Scientist: The target is a thioredoxin domain-containing protein from Sordariomycetes: MAAINEINSYSEWDAHLASLPSTTLLIISFHAPWAAPCAQMATVLKTLAAEYPADGSTSWVSLNAEELSDISEKYDVTAVPFLVLSKNGKVLETVSGSSAIKVRSAIETHAGKPGVANGSNVNGASDAMAVDEPAEKDPEKAKEELNKRLEELVRAAPVMLFMKGTPSGPQCGFSRQMVALLRENSVKYGFFNILADDEVRQGLKEFADWPTYPQLWIDGELVGGLDIVKEEIENNPDYLKPYSVKGNGE

The starting minibinder is: DEFDEFIRRDLRDFFDGLRDGRFVLRIEPRDGSYLVYLSDAYEAQIFWLYDEDELERFLRVLRRVARRR

This is the structural model for those sequences.
Amino acid sequence: MAAINEINSYSEWDAHLASLPSTTLLIISFHAPWAAPCAQMATVLKTLAAEYPADGSTSWVSLNAEELSDISEKYDVTAVPFLVLSKNGKVLETVSGSSAIKVRSAIETHAGKPGVANGSNVNGASDAMAVDEPAEKDPEKAKEELNKRLEELVRAAPVMLFMKGTPSGPQCGFSRQMVALLRENSVKYGFFNILADDEVRQGLKEFADWPTYPQLWIDGELVGGLDIVKEEIENNPDYLKPYSVKGNGE
Amino acid sequence: DEFDEFIRRDLRDFFDGLRDGRFVLRIEPRDGSYLVYLSDAYEAQIFWLYDEDELERFLRVLRRVARRR
């Protein structure tokens, strides 16, 4: 019986795709721990996968849509639970929400009926539209709530650094250099590790209209990344002095 | 557990600083979520606790750290 594999990293995802035959139906389930309907979807998919043979005709994966947000972005996932059916690198169908009827119908359409020879019969009510559960959250309300949190976050300290990692353990060279620059100027700053919160990582790119990290924000206004901050200091060596702990009263 | 891993990985140095009195903790409610500050004179780590479950799990860790005095 087929089983669902949890993908926990981009390297696992890339390896899975590279190993996948062009004839295999790839079933991708996107979930998030805060979305209660994802538990129902997981149960539905486990039941369905168990009905299919483990012969390589289907491949069943699940992934955290926020931790692996580049994958979510590739498939235009804006709410969870979300299902993508793909074959040979092409999306065949998507299903939003946790409707067992829609999920089973979509999978049977592209993988055929389960390993019971034409004996599986879907006896769901043909007009049972009310059994559909929508995605846990209204996408527009969730985006408004995120933008409100982002407005507060960018103003949480007079100088805010959004970075990959922490100042004691930067996870990219640009983030490391930005930390070094702030420390060299004795700047008092708040920081946010965007690798620990993918909702903020993805949302702040859109909110700021700025696609990269690190991002430095001063008094709730985006300054930019490393190169822009360096240029500001070159043009005015006292640029960060109002935010320096040493500049206070010295 | 993803939350427990975040706590262990990203906050370990700050918990040592809290135990030693080098850092200040501030938690600010935000409409069912919480904005957390772990700060010293130069740097503040800022992050969200998205609901009461995450807050309680975070406080449980803090109580454990406090008892190691």

All structures and binding outcomes here are computed predictions, not experimental measurements.

Is binding to the target preserved when the binder carries p.Tyr37Trp, p.Ala44Tyr, p.Ile46Tyr and p.Tyr50Trp?

Colleague: No, predicted binding is greatly reduced. In the starting binder, Ala44 and Ile46 lie on the third strand, whose backbone hydrogen-bonds to target Tyr189 and Phe191. Ile46 also rests against target Ala156 and Met160. Larger rings may crowd this strand pairing, but the variant cannot be placed reliably, so its contacts are unknown.

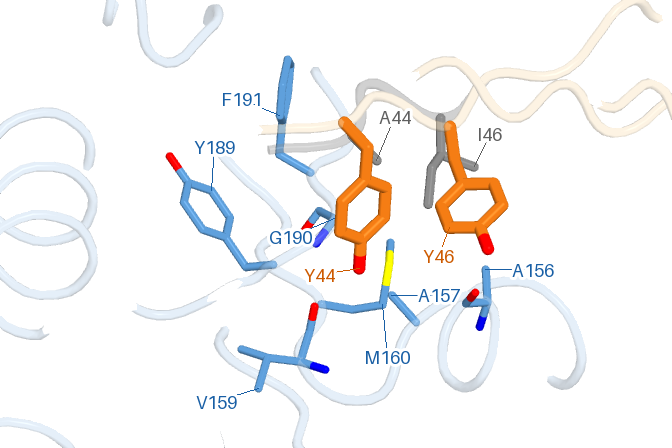
Mutations p.Ile46Tyr and p.Ala44Tyr are overlaid on the earlier pose, with old side chains gray, new ones orange, and target residues including Met160, Tyr189 and Phe191 blue. In every panel, a dashed line is a polar contact in that particular model; the text counts only contacts that most of the models share.

Scientist: How would p.Phe14Tyr, p.Tyr37Gln, p.Tyr42Trp and p.Ala44Leu change the starting binder's engagement with the target?

Colleague: They weaken predicted engagement, leaving no dependable bound arrangement. Binder Tyr37, on the second strand, originally leans on target Ala156, and the binder's loop residue Tyr42 meets target Val245. Polar glutamine may cover the alanine poorly, though any of these mutations could be responsible.

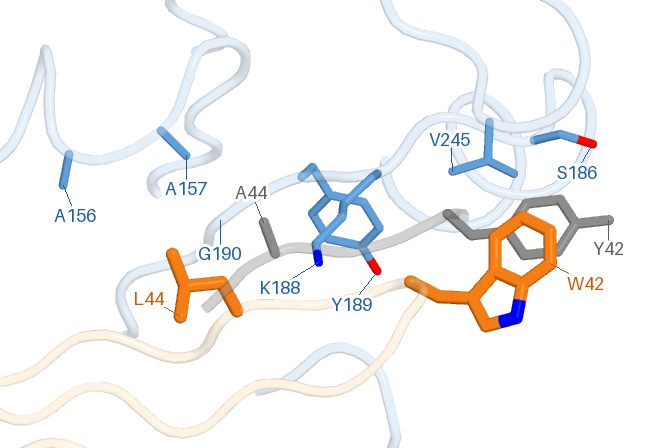
Mutations p.Tyr42Trp and p.Ala44Leu appear with target Lys188, Tyr189 and Val245.

Scientist: Can a design with p.Asp31Tyr, p.Leu35Tyr and p.Tyr50Trp out-bind the starting one?

Colleague: No, it is predicted to fall short. Two binder loops originally make polar contacts: Asp31 forms a salt bridge with target Lys148, and Tyr50 hydrogen-bonds to target Asp197. Removing the charge from one and the hydroxyl from the other plausibly costs those links, although the variant's position is uncertain.

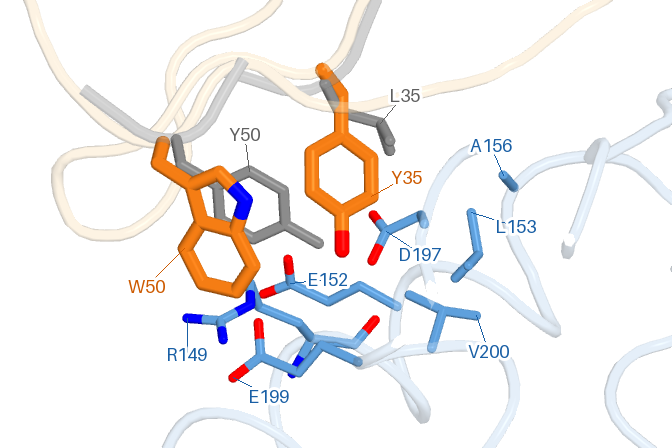
Mutations p.Tyr50Trp and p.Leu35Tyr are overlaid on the earlier pose beside target Arg149, Leu153 and Asp197.

Scientist: For binding, is the combination of p.Asp13Asn, p.Arg30Lys, p.Asp40Leu and p.Ile46Tyr an upgrade or a downgrade?

Colleague: A predicted downgrade, with no clear docking geometry. Binder Asp13 and Asp40 only graze the target to begin with, while Arg30 on the first strand pairs with target Glu152. Lysine keeps that positive charge, so one suspect is the bulky tyrosine replacing Ile46 beside target Met160.

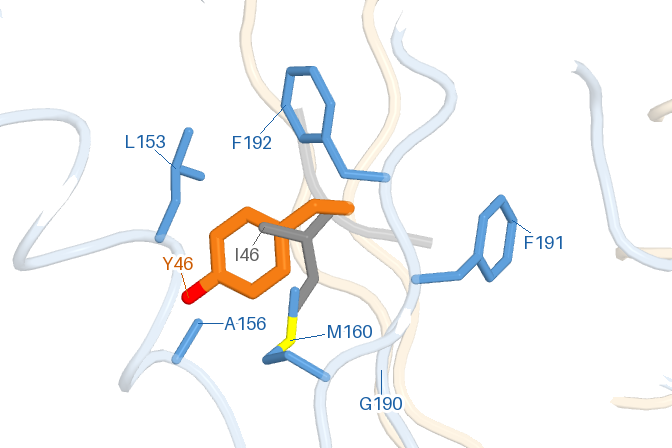
Mutation p.Ile46Tyr appears with target Ala156, Met160 and Phe191.

Scientist: Would p.Ser33Asp, p.Glu43Asp and p.Tyr50Phe hurt the binder's grip on the target?

Colleague: Yes, they are expected to weaken binding severely. Binder Glu43, on the third strand, forms a salt bridge with target Arg183 and a hydrogen bond with target Tyr189. Aspartate is one carbon shorter and may not reach them, while phenylalanine lacks the hydroxyl of Tyr50. The modelled complex is too uncertain to confirm either explanation.

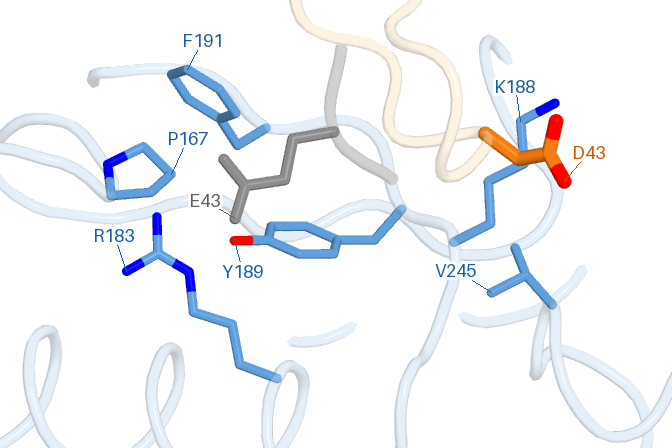
Mutation p.Glu43Asp is overlaid on the earlier pose near target Pro167, Arg183 and Tyr189.

Scientist: Would p.Glu2His, p.Tyr37Ala, p.Ile46Asp and p.Trp48Phe hurt how this binder sticks?

Colleague: Yes, they are predicted to hurt badly, and the binder finds no settled position. Aspartate puts a charge where Ile46 meets the target's nonpolar Ala156 and Met160, which is probably costly. Shrinking binder Tyr37 and Trp48 may also reduce their coverage of target Ala156 and Arg149, respectively.

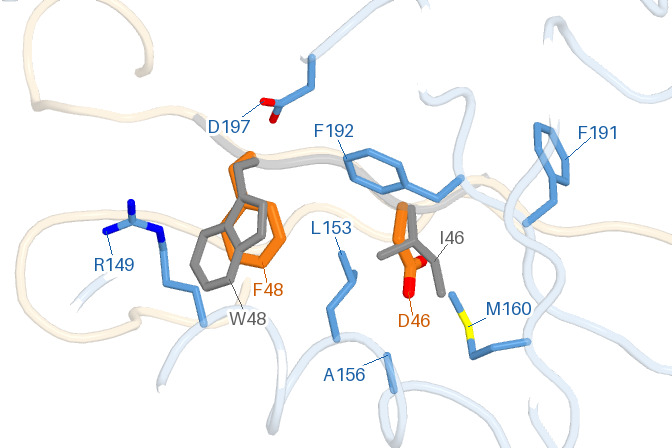
Mutations p.Ile46Asp and p.Trp48Phe are overlaid on the earlier pose near target Arg149, Ala156 and Met160.

Scientist: Is binding preserved with p.Glu2Val, p.Tyr42Phe, p.Glu43Asp and p.Tyr50Trp?

Colleague: No, it is reduced in the prediction, and the new contacts are unresolved. This design again shortens the binder acid that reaches target Arg183 and replaces the tyrosine that bonds to target Asp197. Matching charge or aromatic character alone may not be enough. The starting sequence remains the best design so far.

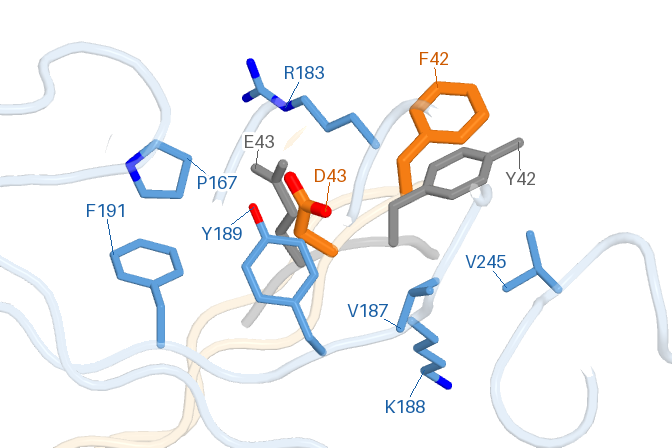
Mutations p.Glu43Asp and p.Tyr42Phe are overlaid on the earlier pose beside target Arg183, Tyr189 and Val245.

Scientist: How would p.Asp10Gln, p.Ala44Ile and p.Gln45Ala change engagement with the target?

Colleague: They greatly strengthen predicted engagement. Binder Ile44 keeps alanine's backbone hydrogen bonds and adds packing against target Lys188 and Tyr189; its branched side chain also suits a strand. Ala45 touches target Phe191, as the glutamine does, but with less bulk.

On the binder's first helix, Gln10 meets target Thr166 and Asn193, whereas Asp10 has no lasting partner. The binder shifts, and its Asp13 gains hydrogen bonds to target Thr166 and Ser168. Helix and strand may both contribute, but no mutation can be credited alone. All three carry forward into the best design so far.

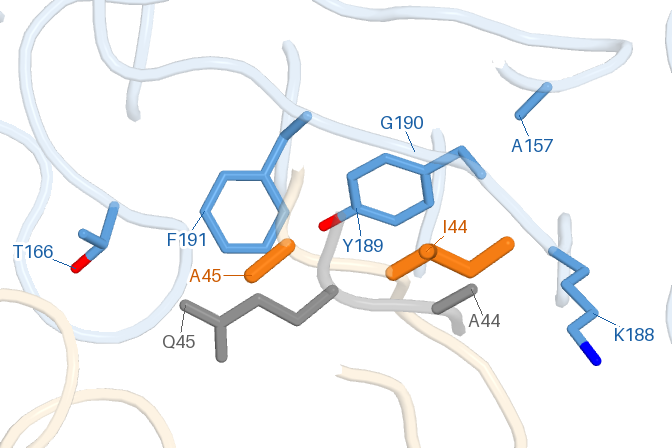
Mutations p.Ala44Ile and p.Gln45Ala appear with target Lys188, Tyr189 and Phe191.

Scientist: Can a variant adding p.Glu2Ala, p.Arg30Glu and p.Tyr37Phe out-bind that design?

Colleague: No, its predicted binding falls far short. Binder Arg30's salt bridge with target Glu152 gives way to two neighboring negative charges, a likely source of repulsion. Phe37 still touches target Ala156, and binder position 2 stays out of steady contact. As the binder moves, its Asp13 loses target Thr166 and its Ile46 loses packing against target Phe191.

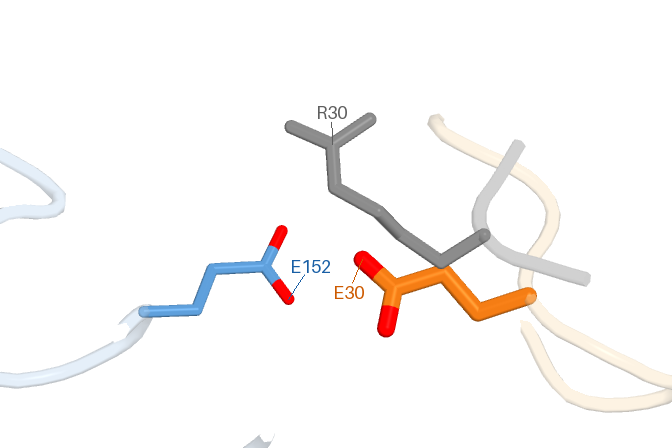
Mutation p.Arg30Glu appears with target Glu152.

Scientist: Is a design with p.Tyr37Ile, p.Tyr42Ser and p.Ile46Met an upgrade or a downgrade for binding?

Colleague: A large predicted downgrade. In the best design so far, Ile46 nestles among target Ala156, Met160, Phe191 and Phe192. Flexible methionine may fit there less well, and the other mutations remove rings that cover target Ala156 and Val245. Without a trustworthy placement, the cause stays open.

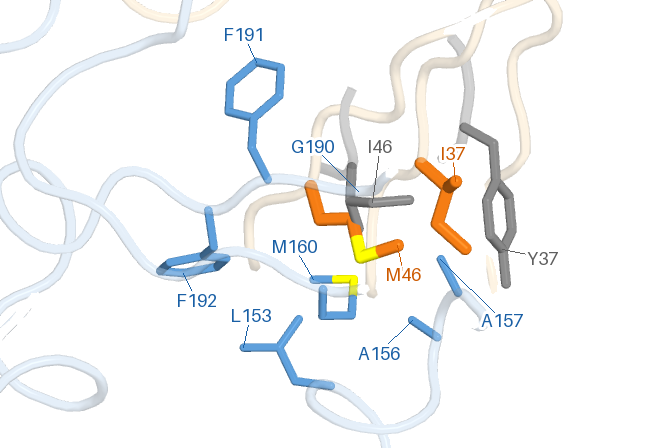
Mutations p.Ile46Met and p.Tyr37Ile appear with target Ala156, Met160 and Phe192.

Scientist: Would p.Phe6Met, p.Asp13Glu, p.Leu35Met and p.Ala41Arg hurt the binder's grip?

Colleague: No, they are predicted to improve it. Binder Ala41 and Leu35 only brush the target, whereas Arg41 reaches from its loop to form a salt bridge with target Glu250, and Met35 on the second strand settles against target Glu152 and Leu153. On the binder's helix, Glu13 keeps the aspartate's contacts, while Met6 retains target Ala196 but loses Leu195. The binder also shifts, restoring its Asp31 salt bridge with target Lys148.

Longer reach at positions 35 and 41 plausibly helps, though the effects cannot be separated. All four mutations join the best design so far.

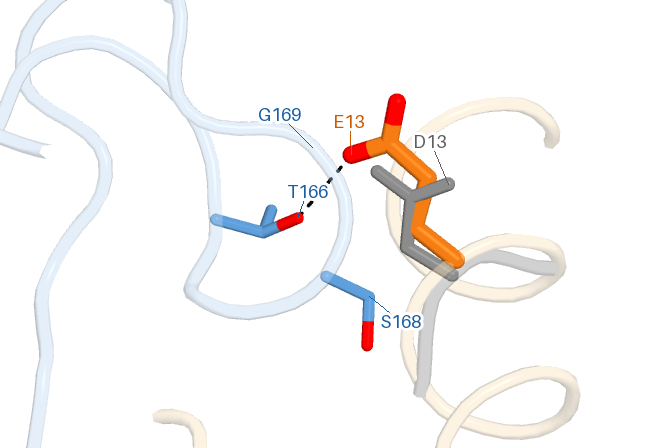
Mutation p.Asp13Glu appears with target Thr166, Ser168 and Gly169.

Scientist: Would adding p.Met35Gln, p.Tyr42His and p.Ala45Phe hurt how it sticks?

Colleague: Yes, that is predicted to hurt. Polar Gln35 only skims the target helix that methionine lies against, and His42 lacks tyrosine's contacts with target Ser186 and Glu250. Phe45 still meets target Phe191, but the binder moves and its Ile46 loses packing against target Phe191 and Phe192. New contacts with target Arg149 and Val200 apparently do not compensate.

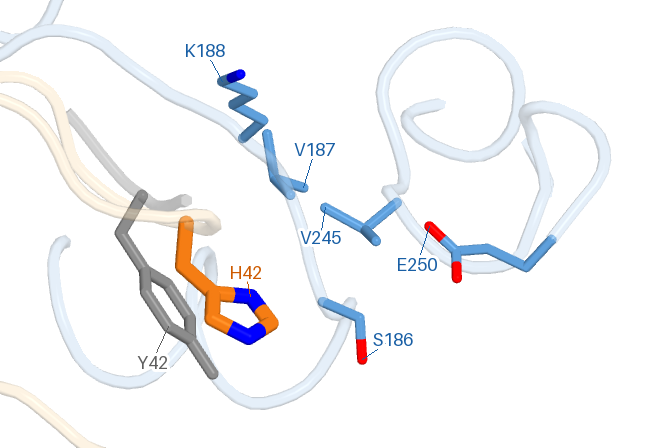
Mutation p.Tyr42His appears with target Ser186, Val245 and Glu250.

Scientist: Is binding preserved with p.Glu13Asn, p.Arg41Lys, p.Tyr42Asn and p.Glu43Arg?

Colleague: No, computed binding drops sharply, and no convincing complex emerges. Replacing binder Glu43 with arginine would put a positive charge beside its former partner, target Arg183. Repulsion is a reasonable guess, though losing the Tyr42 ring against target Ser186 and Val245 could matter too.

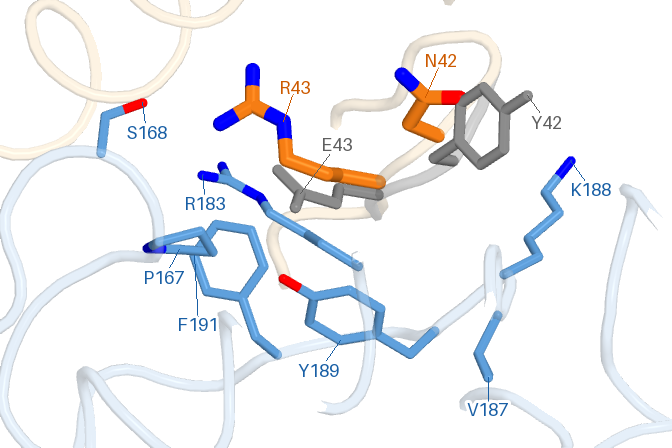
Mutations p.Tyr42Asn and p.Glu43Arg are overlaid on the earlier pose near target Arg183, Lys188 and Tyr189.

Scientist: How would p.Gln10Phe, p.Glu13Asn, p.Ser33Gly and p.Tyr34Phe change engagement?

Colleague: They weaken modelled engagement greatly. Binder Phe10 gains contact with target Phe191 but cannot make glutamine's hydrogen bond to target Asn193. The shorter Asn13 keeps the backbone hydrogen bond with target Ser168 and loses Thr166. Binder positions 33 and 34 have no persistent target contact before or after, though glycine could loosen their strand.

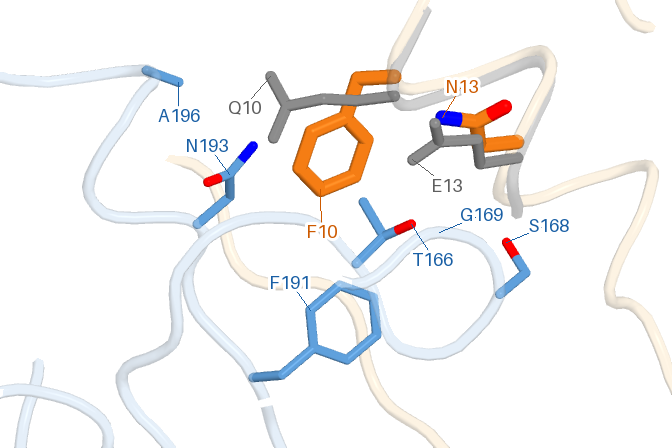
Mutations p.Gln10Phe and p.Glu13Asn appear with target Thr166, Ser168, Phe191 and Asn193.

Scientist: Can a variant with p.Tyr37His, p.Tyr42Ala and p.Glu43Gln out-bind the best design so far?

Colleague: No, it is expected to fall short. Neutral Gln43 keeps the hydrogen bond to target Tyr189 but loses the salt bridge to Arg183. Ala42 retains only its backbone hydrogen bond. His37 still touches target Ala156, while binder Met35 loses its packing. The strand pairing survives, which suggests that the side chains around it matter as well.

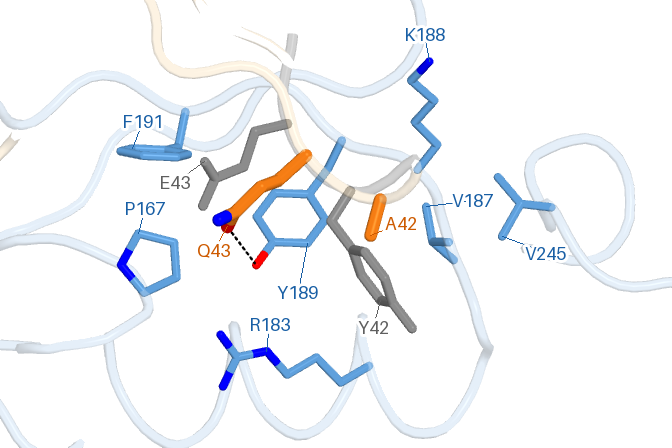
Mutations p.Glu43Gln and p.Tyr42Ala appear with target Arg183, Tyr189 and Val245.

Scientist: For binding, do p.Arg30Lys, p.Tyr42Ile and p.Ala45Met make an upgrade or a downgrade?

Colleague: A downgrade, by prediction. Binder Lys30 preserves the salt bridge to target Glu152, but Ile42 gives up tyrosine's contacts with target Ser186, Val245 and Glu250. Met45 still touches target Phe191, while the binder shifts and its Ile44 and Ile46 each lose some packing. As with phenylalanine, extra bulk at position 45 may disturb its neighbors.

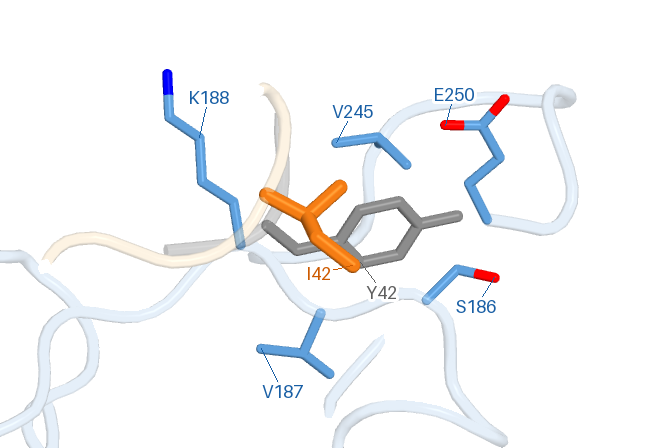
Mutation p.Tyr42Ile appears with target Ser186, Val245 and Glu250.

Scientist: Would p.Arg9Asn, p.Glu13Leu, p.Ala45Thr and p.Tyr50Trp hurt the binder's grip?

Colleague: Yes, predicted binding is much weaker. Leucine has no polar side chain to replace Glu13 against target Thr166, tryptophan may miss Tyr50's bond to target Asp197, and threonine adds bulk beside target Phe191. These are inferences from the old contacts, since it is unclear where this variant sits.

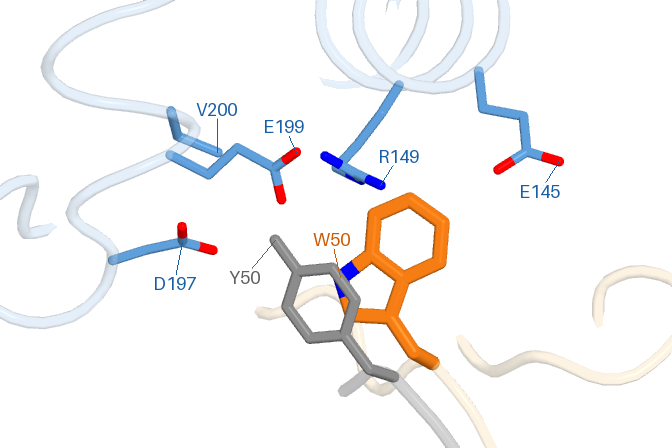
Mutation p.Tyr50Trp is overlaid on the earlier pose near target Arg149, Asp197 and Val200.

Scientist: Which design is best overall?

Colleague: The one combining p.Phe6Met, p.Asp10Gln, p.Asp13Glu, p.Leu35Met, p.Ala41Arg, p.Ala44Ile and p.Gln45Ala. It is predicted to bind far better than the start, with a confidently modelled interface. Its sequence is: DEFDEMIRRQLREFFDGLRDGRFVLRIEPRDGSYMVYLSDRYEIAIFWLYDEDELERFLRVLRRVARRR

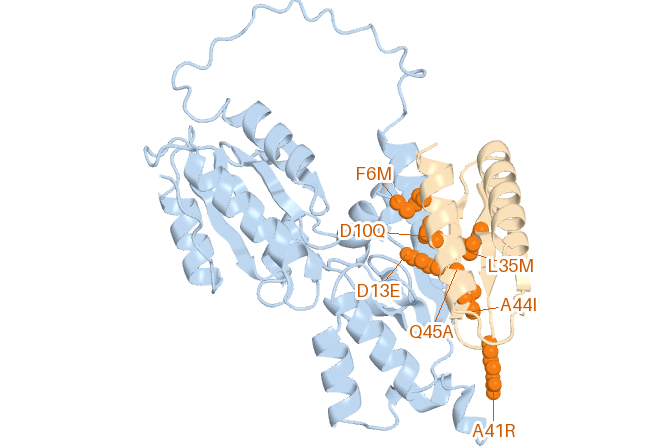
The whole final complex shows the target in pale blue, the binder in pale orange, and side chains that differ from the start as orange spheres.

Scientist: What does this target want from a binder?

Colleague: The predictions favor a binder strand paired with the backbone of target Tyr189 and Phe191. Along it, they favor a long acid at position 43 for target Arg183, isoleucine at 44, small alanine at 45, and isoleucine at 46 for the nonpolar patch around target Met160. In the flanking loops, Tyr42 and Tyr50 combine packing with hydrogen bonds to target Glu250 and Asp197.

Around that center, the favored binder offers polar Gln10 and Glu13 to target Asn193 and Thr166, and lays Met35, Tyr37 and Trp48 along the target helix bearing Arg149 and Ala156. Its Arg30, Asp31 and Arg41 complement target Glu152, Lys148 and Glu250, respectively.

Because the mutations come in groups, each preference is an inference. Still, the predictions argue against reversing the charge at binder position 30 or 43, shortening or neutralizing Glu43, enlarging Ala45, putting a charge or ring at 46, and replacing the tyrosines at 37, 42 and 50.